# Changes to a three-helix binder for a DUF4268 domain-containing protein

Target, a DUF4268 domain-containing protein from Chloroflexota (possibly one domain of it): MPFSEIEQRYEDFFQLPLHNLGMDHELFSVEKGGGGRWHGFSTGFSGVLYRIAFLQGEKPAVRIVIDLSDREWNHRLFHRLSGRRDAIEAHLSHPLEWDCVEGRRRCIVSVVREGSIADPRETWPELQQWMIEWLLAFKRVFTPHLQELVE
Starting binder, 65 residues: DIDPSTPAGRRALAAARNAKMREQLIKDMKAILKKHGVPYDEDMSFMELLMIVMKNGLLNELVNQ

Modelled complex:
């Protein structure tokens, strides 16, 4: 698939979740990147964003990304947040992928599923809904922990 | 019944967990709509309920419980 066609395909895919999430202005997209592969949403805390994404041309994901310029701050917040891991995953009834690699600036917590932007468009509604569901779930579960830990 | 040692088993387990999360969100959306006297149909889909919640300015209540 030509590069410009893949970027248009991402734009087409994300149009529905971005529209729906932005209706109440509580989940308004504030950033995008990766040629349209991901879109970021405010957590209310500097350097901490929720994302809906396709990871490196492949799997759909919903993430919380901690990415201030201060690497030590990011790692400290991540480790404090991971101390809440059991409670967070129990609330979601689902394990998450907790990723904070030594030497990297950003730390990430994700839910990932099978799928691809290259899948037939008939499959998109289910995937778009999955991203909306998980973004709402992340906001509900992470907000109280972030309020306690960032302050 | 679900065998997480196989790829098909892992997919089935992920789908079941996602369905459980969806059911909880649906339940919570219905509770909020009922609390505010906003009519809804008991067999509405997740997206239909979400649109009603958002049209009535209730998304903040849903996400900040």
């Amino acid at each position: 698939m030509p590069f410009s066609e893949i970027e248009q395909r991402y734009e087409d895919f994300f149009q529905l979740p971005l529209h729906n999430l932005g209706m109440d202005h509580e989940l308004f997209s504030v950033e995008k990147g990766g040629g349209g592969r991901w879109h970021g949403f405010s957590t209310g805390f500097s350097g901490v964003l929720y994302r809906i994404a396709f990871l490196q041309g492949e799997k759909p994901a919903v993430r919380i990304v901690i990415d201030l310029s201060d690497r030590e701050w990011n790692h400290r917040l991540f480790h404090r947040l991971s101390g809440r891991r059991d409670a967070i995953e129990a609330h979601l009834s689902h394990p998450l992928e907790w990723d904070c690699v030594e030497g990297r600036r950003r730390c990430i917590v994700s839910v990932v599923r099978e799928g691809s932007i290259a899948d037939p468009r008939e499959t998109w509604p289910e995937l778009q809904q999955w991203m909306i569901e998980w973004l709402l779930a992340f906001k509900r579960v992470f907000t109280p922990h972030l309020q306690e830990l960032v302050e | 019944d679900i065998d997480p040692s196989t790829p098909a088993g892992r997919r089935a387990l992920a789908a079941a967990r996602n369905a459980k999360m969806r059911e909880q969100l649906i339940k919570d959306m219905k509770a909020i709509l009922k609390k505010h006297g906003v009519p809804y149909d008991e067999d509405m889909s997740f997206m239909e309920l979400l649109m009603i919640v958002m049209k009535n300015g209730l998304l903040n209540e849903l996400v900040n419980q």

## The site

The binder was a minibinder whose three helices all contributed to the modelled interface. On the target, the site centred on a helix running from Gln129 to Arg140, with Asn20 and the loops around Met23 and Ser93 to Pro95 beside it. It was a mixed surface: Ile132, Trp134, Leu136 and Ala137 offered hydrophobic or aromatic contact, Glu133 was acidic, and Lys139 and Arg140 were basic.

In the starting design, binder helix 1 ran along much of this surface. Arg22 formed a salt bridge with target Glu133, Asp28 formed one with target Arg140, and Leu25 lay between them against both target residues. Helix 2 brought Phe46, Met47, Leu50 and Met54 to the target, and helix 3 added Leu59, Leu62 and Val63.

Structures and outcomes alike were computed from modelled interfaces; nothing was measured in a laboratory. Each candidate was compared with the running best, which changed only when a candidate was predicted to bind better.

## Valine at 25 and phenylalanine at 54

Valine in place of Leu25, together with phenylalanine in place of Met54, would probably impair binding severely, according to the prediction. The running best stayed as it was. In helix 1, Leu25 had packed against target Glu133 and Arg140; in helix 2, Met54 had touched Asn20, Leu21, Met23 and Asp24. The model found no reliable placement for the new pair, so there were no new contacts to compare. Valine is smaller than leucine and may have filled its spot less well, but the two changes were not separated.

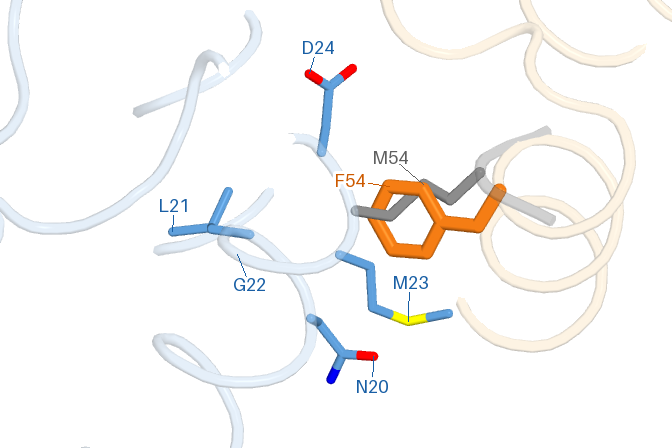
Phenylalanine in place of Met54 near target residues Asn20, Met23 and Asp24, with the old side chain gray, the new one orange and the target's residues blue. In every panel, a dashed line is a polar contact in that particular model; the text follows the consensus of the predictions, so the two can differ.

## Isoleucine at 25, histidine at 28 and leucine at 55

The next candidate carried isoleucine in place of Leu25, histidine in place of Asp28 and leucine in place of Lys55. Relative to the running best, predicted binding deteriorated sharply, and none of the changes was kept. Asp28, in helix 1, had held a salt bridge to target Arg140, while Lys55 in helix 2 had only brushed Met23. The candidate's pose was too uncertain to read. Histidine lacks aspartate's negative charge, so loss of the salt bridge is a plausible contributor, though not an isolated one.

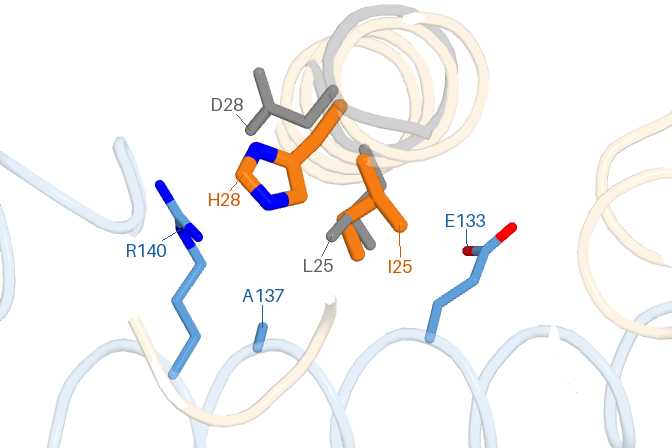
Isoleucine in place of Leu25 and histidine in place of Asp28, with target residues Glu133, Ala137 and Arg140.

## Glutamine at 54 and aspartate at 60

Glutamine in place of Met54 and aspartate in place of Asn60: a better binder, by prediction. Both changes were carried forward. Gln54 gave up contact with target Leu21 and Asp24 but kept Asn20 and Met23, and its side chain gained a hydrogen bond to the backbone of Asn20. In helix 3, Asp60 still packed on Glu26 and made a hydrogen bond to Asp24 through its own backbone, although its negative charge sat near both acidic target residues. Leu50 and Met51 lost their contacts with Leu136 and Met23. Glutamine's polarity may have suited the exposed backbone at Asn20, but the gain belongs to the pair.

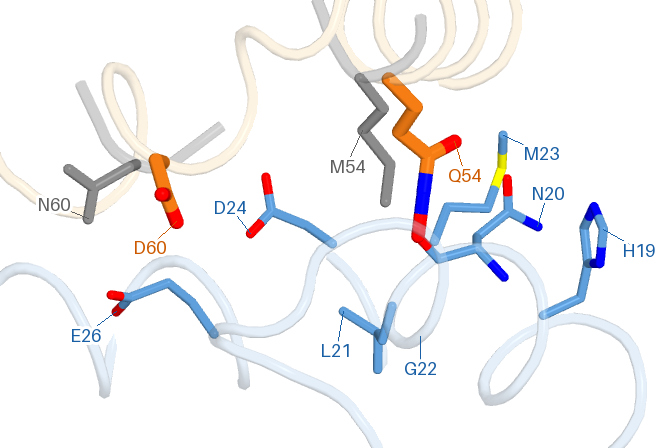
Glutamine in place of Met54 and aspartate in place of Asn60, near target residues Asn20, Met23, Asp24 and Glu26.

## Threonine at 18, alanine at 51 and lysine at 54

Threonine in place of Asn18, alanine in place of Met51 and lysine in place of Gln54 would probably improve binding, again by prediction. All three entered the running best. Thr18, in helix 1, kept a hydrogen bond to target Trp134 but lost those to Trp130 and Glu133. Ala51 had no steady target contact, where Met51 had only grazed Asn20. Lys54 still packed on Asn20, and its side chain now bonded to the backbone of His19. Leu50 regained Leu136, while Asp60 lost its packing on Glu26. Lysine, like glutamine, is polar enough to serve the target backbone here, which may have helped; the contacts do not show which change mattered most.

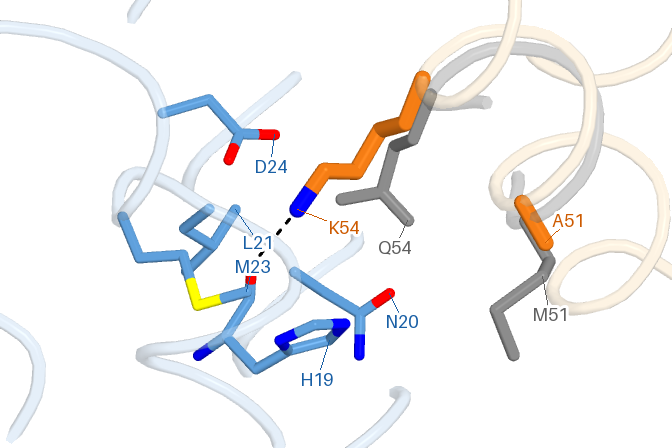
Lysine in place of Gln54 and alanine in place of Met51, with target residues His19, Asn20, Met23 and Asp24.

## Arginine at 25

Arginine in place of Leu25 was tried alone. Relative to the running best, predicted binding deteriorated sharply, so leucine remained. Leu25 had packed on target Glu133 and Arg140, and the arginine version gave no dependable pose. A likely reason is that a positive charge was placed beside Arg140, in a spot leucine had filled with a nonpolar side chain. The nearby Glu133 evidently did not compensate in the prediction.

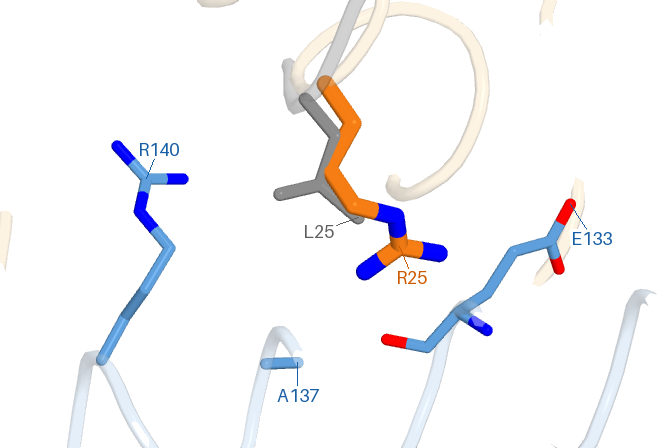
Arginine in place of Leu25, laid onto the earlier design's pose, with target residues Glu133, Ala137 and Arg140.

## Isoleucine at 11 and isoleucine at 62

Isoleucine in place of Arg11 and isoleucine in place of Leu62: no real change in predicted binding. Neither was carried forward. Arg11, in helix 1, had packed on target Glu114; Ile11 turned to Thr123 and Glu126 instead. In helix 3, position 62 kept its backbone hydrogen bond to Arg140 with either residue. Isoleucine and leucine are similar in size and polarity, which fits the little effect seen there, although opposing effects from the two changes cannot be excluded.

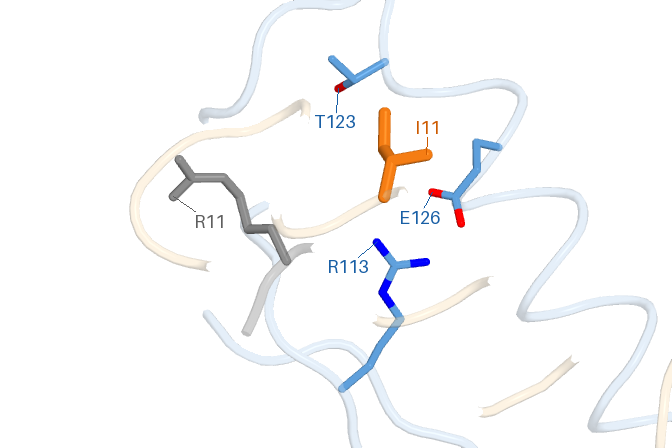
Isoleucine in place of Arg11, with the old binder laid onto the new pose and target residues Arg113, Thr123 and Glu126.

## Methionine at 22

Methionine in place of Arg22 would probably impair binding severely, by prediction, and arginine was retained. In helix 1, Arg22 had both packed on target Glu133 and formed a salt bridge with it. Met22 kept the packing but could not keep the bridge, having no charge. Met47 picked up contact with Asn20, which did not make up the difference. Since this was the only change, the lost charge pairing is the most likely explanation.

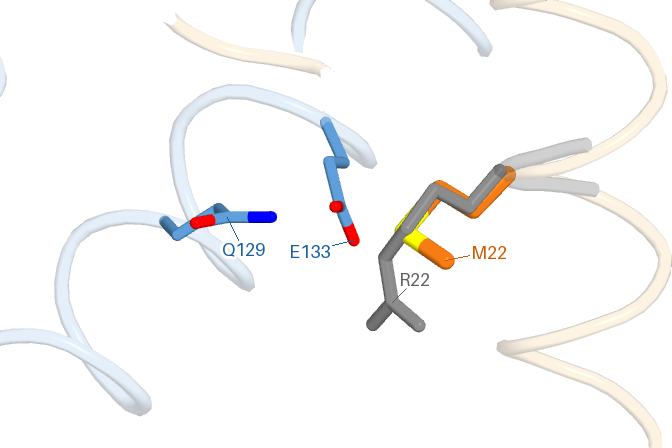
Methionine in place of Arg22, with target residues Gln129 and Glu133.

## Methionine at 20

With methionine in place of Lys20 as the sole change, predicted binding held about level with the running best, which kept its lysine. Lys20, in helix 1, had packed on target Ser93, and Met20 made only a marginal contact there. The weakened contact seems to have mattered little, perhaps because Ser93 is small and uncharged and offers lysine's charge no partner.

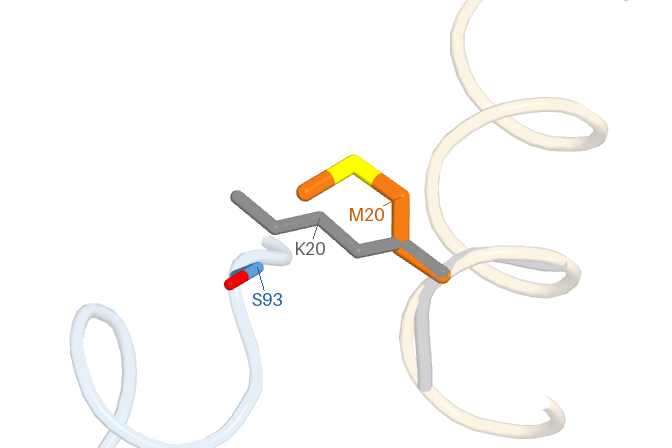
Methionine in place of Lys20, beside target residue Ser93.

## Arginine at 20, arginine at 21 and glutamate at 25

Arginine in place of Lys20, arginine in place of Met21 and glutamate in place of Leu25: a far worse binder, by prediction. The running best was unchanged. All three positions lie in helix 1. Met21 had packed on target Glu133, Trp134 and Ala137, Leu25 on Glu133 and Arg140, and Lys20 on Ser93. No trustworthy pose emerged. Glutamate would have set a negative charge near Glu133, a plausible source of repulsion, but the three changes cannot be told apart.

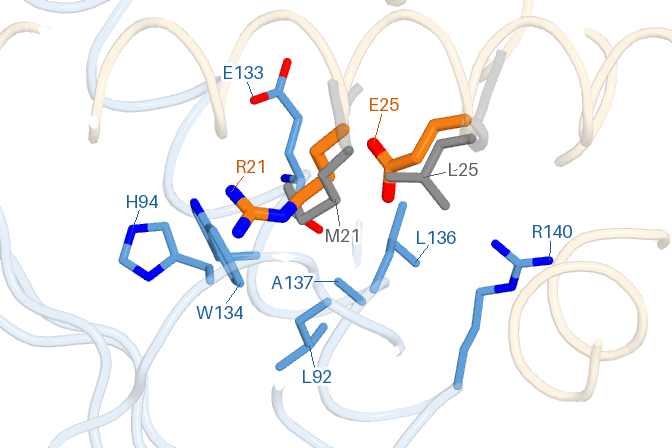
Arginine in place of Met21 and glutamate in place of Leu25, laid onto the earlier design's pose, with target residues Glu133, Trp134, Ala137 and Arg140.

## Histidine at 11, arginine at 25 and lysine at 46

Histidine in place of Arg11, arginine in place of Leu25 and lysine in place of Phe46 would probably impair binding severely, the prediction suggested. None was kept. Phe46, in helix 2, had packed on target Gln129, Ile132 and Glu133, and Arg11 on Glu114. The pose could not be trusted. Arginine at 25 had already been predicted to be very damaging by itself, so it may account for this result, leaving His11 and Lys46 unjudged.

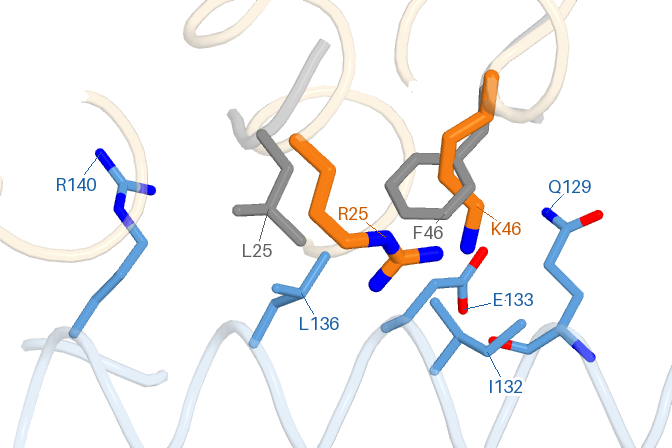
Arginine in place of Leu25 and lysine in place of Phe46, laid onto the earlier design's pose, with target residues Gln129, Ile132, Glu133 and Arg140.

## Glutamine at 11, arginine at 20 and tryptophan at 47

This candidate combined glutamine in place of Arg11, arginine in place of Lys20 and tryptophan in place of Met47. Relative to the running best, predicted binding deteriorated sharply, and the changes were dropped. Met47, in helix 2, had packed on target Gln129 and Ile132; Arg11 and Lys20 had touched Glu114 and Ser93. The modelled pose was again unreliable. Tryptophan is much bulkier than methionine and may not have fitted, though no single change was tested alone here.

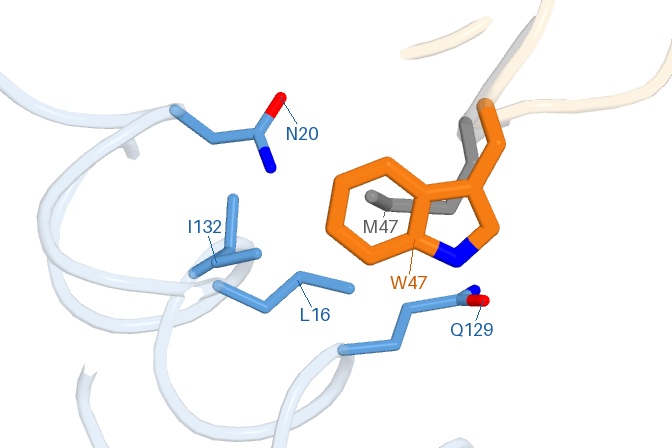
Tryptophan in place of Met47, laid onto the earlier design's pose, with target residues Leu16, Asn20, Gln129 and Ile132.

## Tyrosine at 25 and glutamate at 63

Tyrosine in place of Leu25 and glutamate in place of Val63: a far worse binder, by prediction, and neither change was kept. Tyr25 held on to target Arg140 and reached Ala137 but lost Glu133. In helix 3, Glu63 gained a salt bridge with Lys139 and still packed on Arg140. The whole pose shifted, however: Arg10 formed a salt bridge with Glu114 and Thr18 added a bond to Trp130, while Arg17 lost Pro95 and Phe46 lost Gln129 and Ile132. Tyrosine's greater size may have disturbed the fit at 25, but the pairing leaves this open.

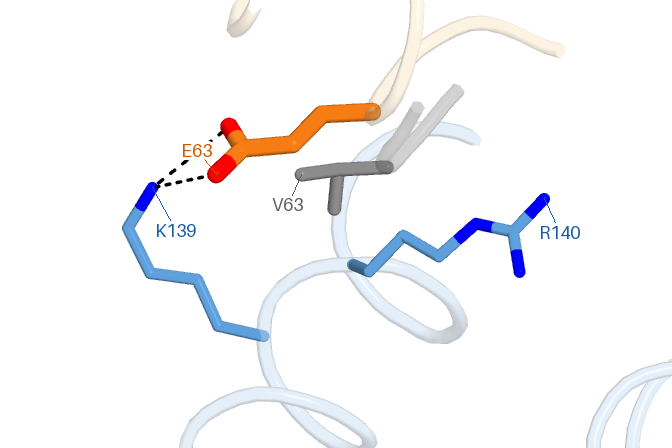
Glutamate in place of Val63, with the old binder laid onto the new pose and target residues Lys139 and Arg140.

## Serine at 18 and tyrosine at 54

Serine in place of Thr18, with tyrosine in place of Lys54, would probably impair binding severely, by prediction. The running best kept threonine and lysine. Thr18 had bonded to target Trp134, and Lys54 had packed on Asn20 while its side chain bonded to the backbone of His19. The new pose was not reliable. Serine retains threonine's hydroxyl, whereas tyrosine replaces a charged, flexible side chain with a bulky aromatic one, so position 54 is the likelier culprit, without proof.

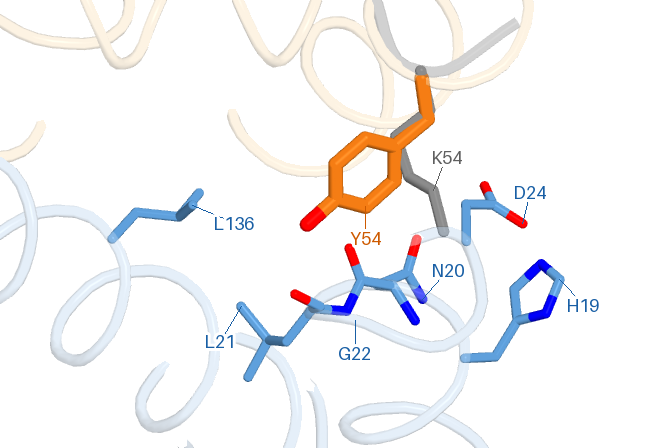
Tyrosine in place of Lys54, laid onto the earlier design's pose, with target residues His19, Asn20 and Asp24.

## Proline at 22 and tyrosine at 47

Proline in place of Arg22 was paired with tyrosine in place of Met47. Relative to the running best, predicted binding deteriorated sharply, and both were set aside. Arg22 had held its salt bridge to target Glu133, and Met47 had packed on Gln129 and Ile132. No confident arrangement was found. Proline, like the methionine tried earlier at 22, has no charge to offer Glu133, which could explain much of the loss; Tyr47 cannot be judged separately.

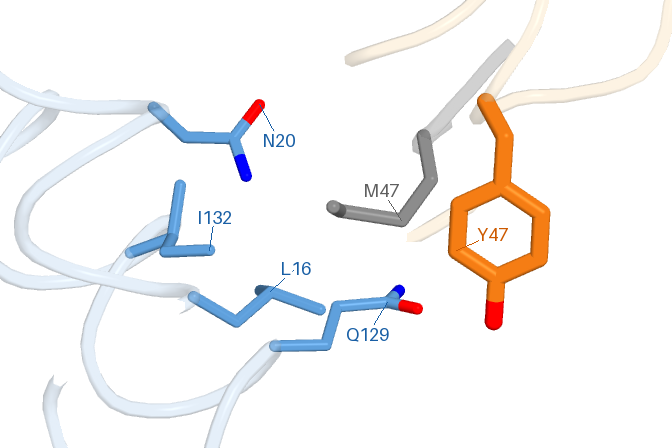
Tyrosine in place of Met47, laid onto the earlier design's pose, with target residues Asn20, Gln129 and Ile132.

## Proline at 14, valine at 17 and asparagine at 59

Proline in place of Ala14, valine in place of Arg17 and asparagine in place of Leu59: a far worse binder, by prediction. The running best stood. In helix 1, Val17 kept target Ser93 and His94, swapped Pro95 for Trp134, and Pro14 made no steady contact. Asn59, in helix 3, packed on Met23. Lys54 bonded to the backbone of Gly22 and Asp60 to that of Glu26, while Lys20 lost Ser93. With contacts both gained and lost, the interface does not explain so large a drop.

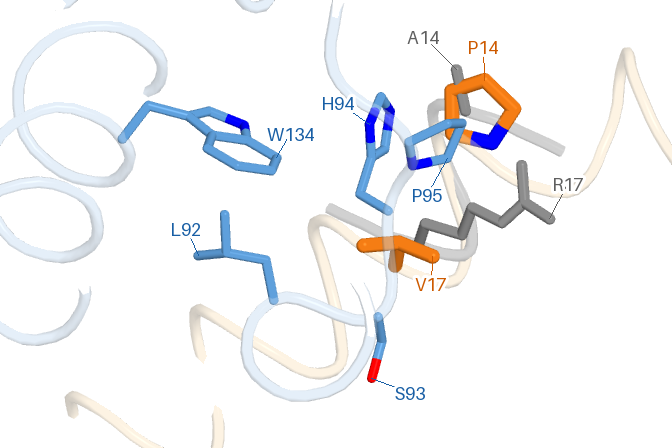
Valine in place of Arg17 and proline in place of Ala14, with target residues Ser93, His94, Pro95 and Trp134.

## Phenylalanine at 62

Phenylalanine in place of Leu62, made alone, would probably improve binding, by prediction, and it joined the running best. Leu62 had contributed only a backbone hydrogen bond to target Arg140. Phe62 kept that bond and added side-chain packing on Leu136 and Arg140. The larger aromatic side chain probably covered target surface that leucine had left untouched.

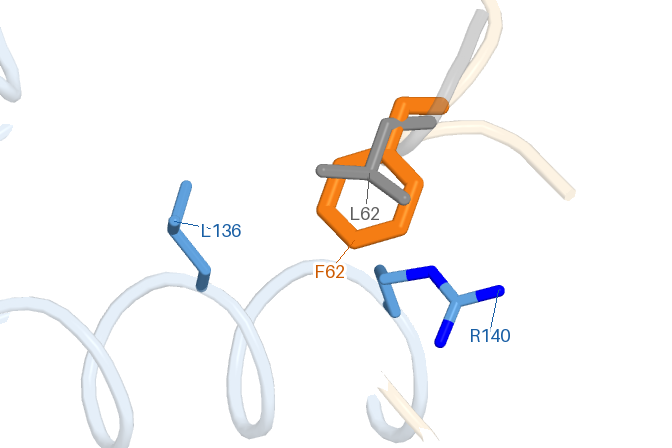
Phenylalanine in place of Leu62, with target residues Leu136 and Arg140.

## Methionine at 11

Methionine in place of Arg11 was a single change. Relative to the running best, predicted binding was essentially unchanged, and arginine stayed. Both side chains packed on target Glu114. Arg11 had shown no salt bridge there, so losing its charge may have cost little.

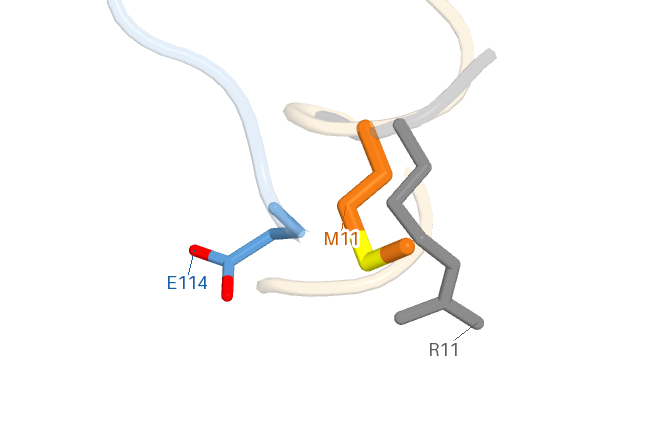
Methionine in place of Arg11, beside target residue Glu114.

## Isoleucine at 21 and phenylalanine at 50

Isoleucine in place of Met21 and phenylalanine in place of Leu50: a worse binder, by prediction, and neither was carried forward. Ile21 kept target Trp134 and Ala137 but exchanged Glu133 for Leu92. In helix 2, Phe50 kept Leu136 and added Asn20 and Ile132. Elsewhere, Arg11 lost Glu114, and Lys54 lost its packing on Asn20 and its bond to the His19 backbone, bonding to Asn20 instead. The added contacts did not translate into a predicted gain, and the contacts alone do not settle why.

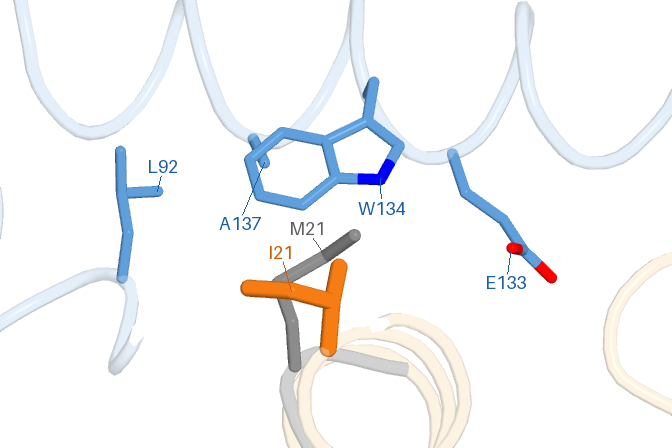
Isoleucine in place of Met21, with target residues Leu92, Glu133, Trp134 and Ala137.

## The overall best

The best design was the running best with phenylalanine at 62. It differed from the start by Thr18, Ala51, Lys54, Asp60 and Phe62, and was predicted to bind far better than the starting design.

Final binder: DIDPSTPAGRRALAAARTAKMREQLIKDMKAILKKHGVPYDEDMSFMELLAIVKKNGLLDEFVNQ

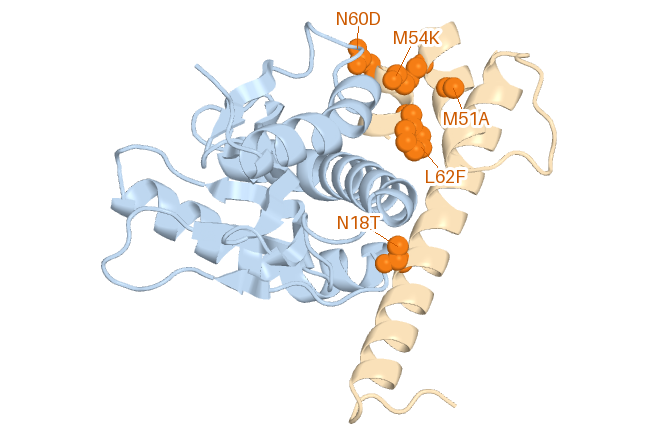
The whole final complex, with the target pale blue, the binder pale orange and the side chains that differ from the start shown as orange spheres.

## What this target wants from a binder

The predictions favor charge pairing at two places on helix 1. Arginine at 22 answers target Glu133, and losing it alone was predicted to be very costly. Aspartate at 28 answers Arg140; its one replacement came with other changes, so that case is weaker. Between them, leucine at 25 is best left alone. Arginine failed there by itself, and valine, isoleucine, glutamate and tyrosine all appeared in much worse candidates, though always in company.

Helix 2 seems to want Phe46, Met47 and Leu50 against Gln129, Ile132 and Leu136. Substitutes there never helped, but none was tested alone. Position 54 appears to favor a flexible polar side chain that can reach the target backbone near His19 and Asn20: glutamine and then lysine came with gains, phenylalanine and tyrosine with large losses, all in combinations.

On helix 3, a large aromatic residue at 62 is the clearest gain, covering Leu136 and Arg140. Asp60 belongs to the best design, yet its charge lies close to target Asp24, so its own value remains uncertain. Positions 11 and 20 look tolerant: methionine was predicted to be neutral at each, which leaves them free for other needs. What the predictions advise against is giving up the charge at 22, putting charge at 25, or counting added contacts as proof of a better interface.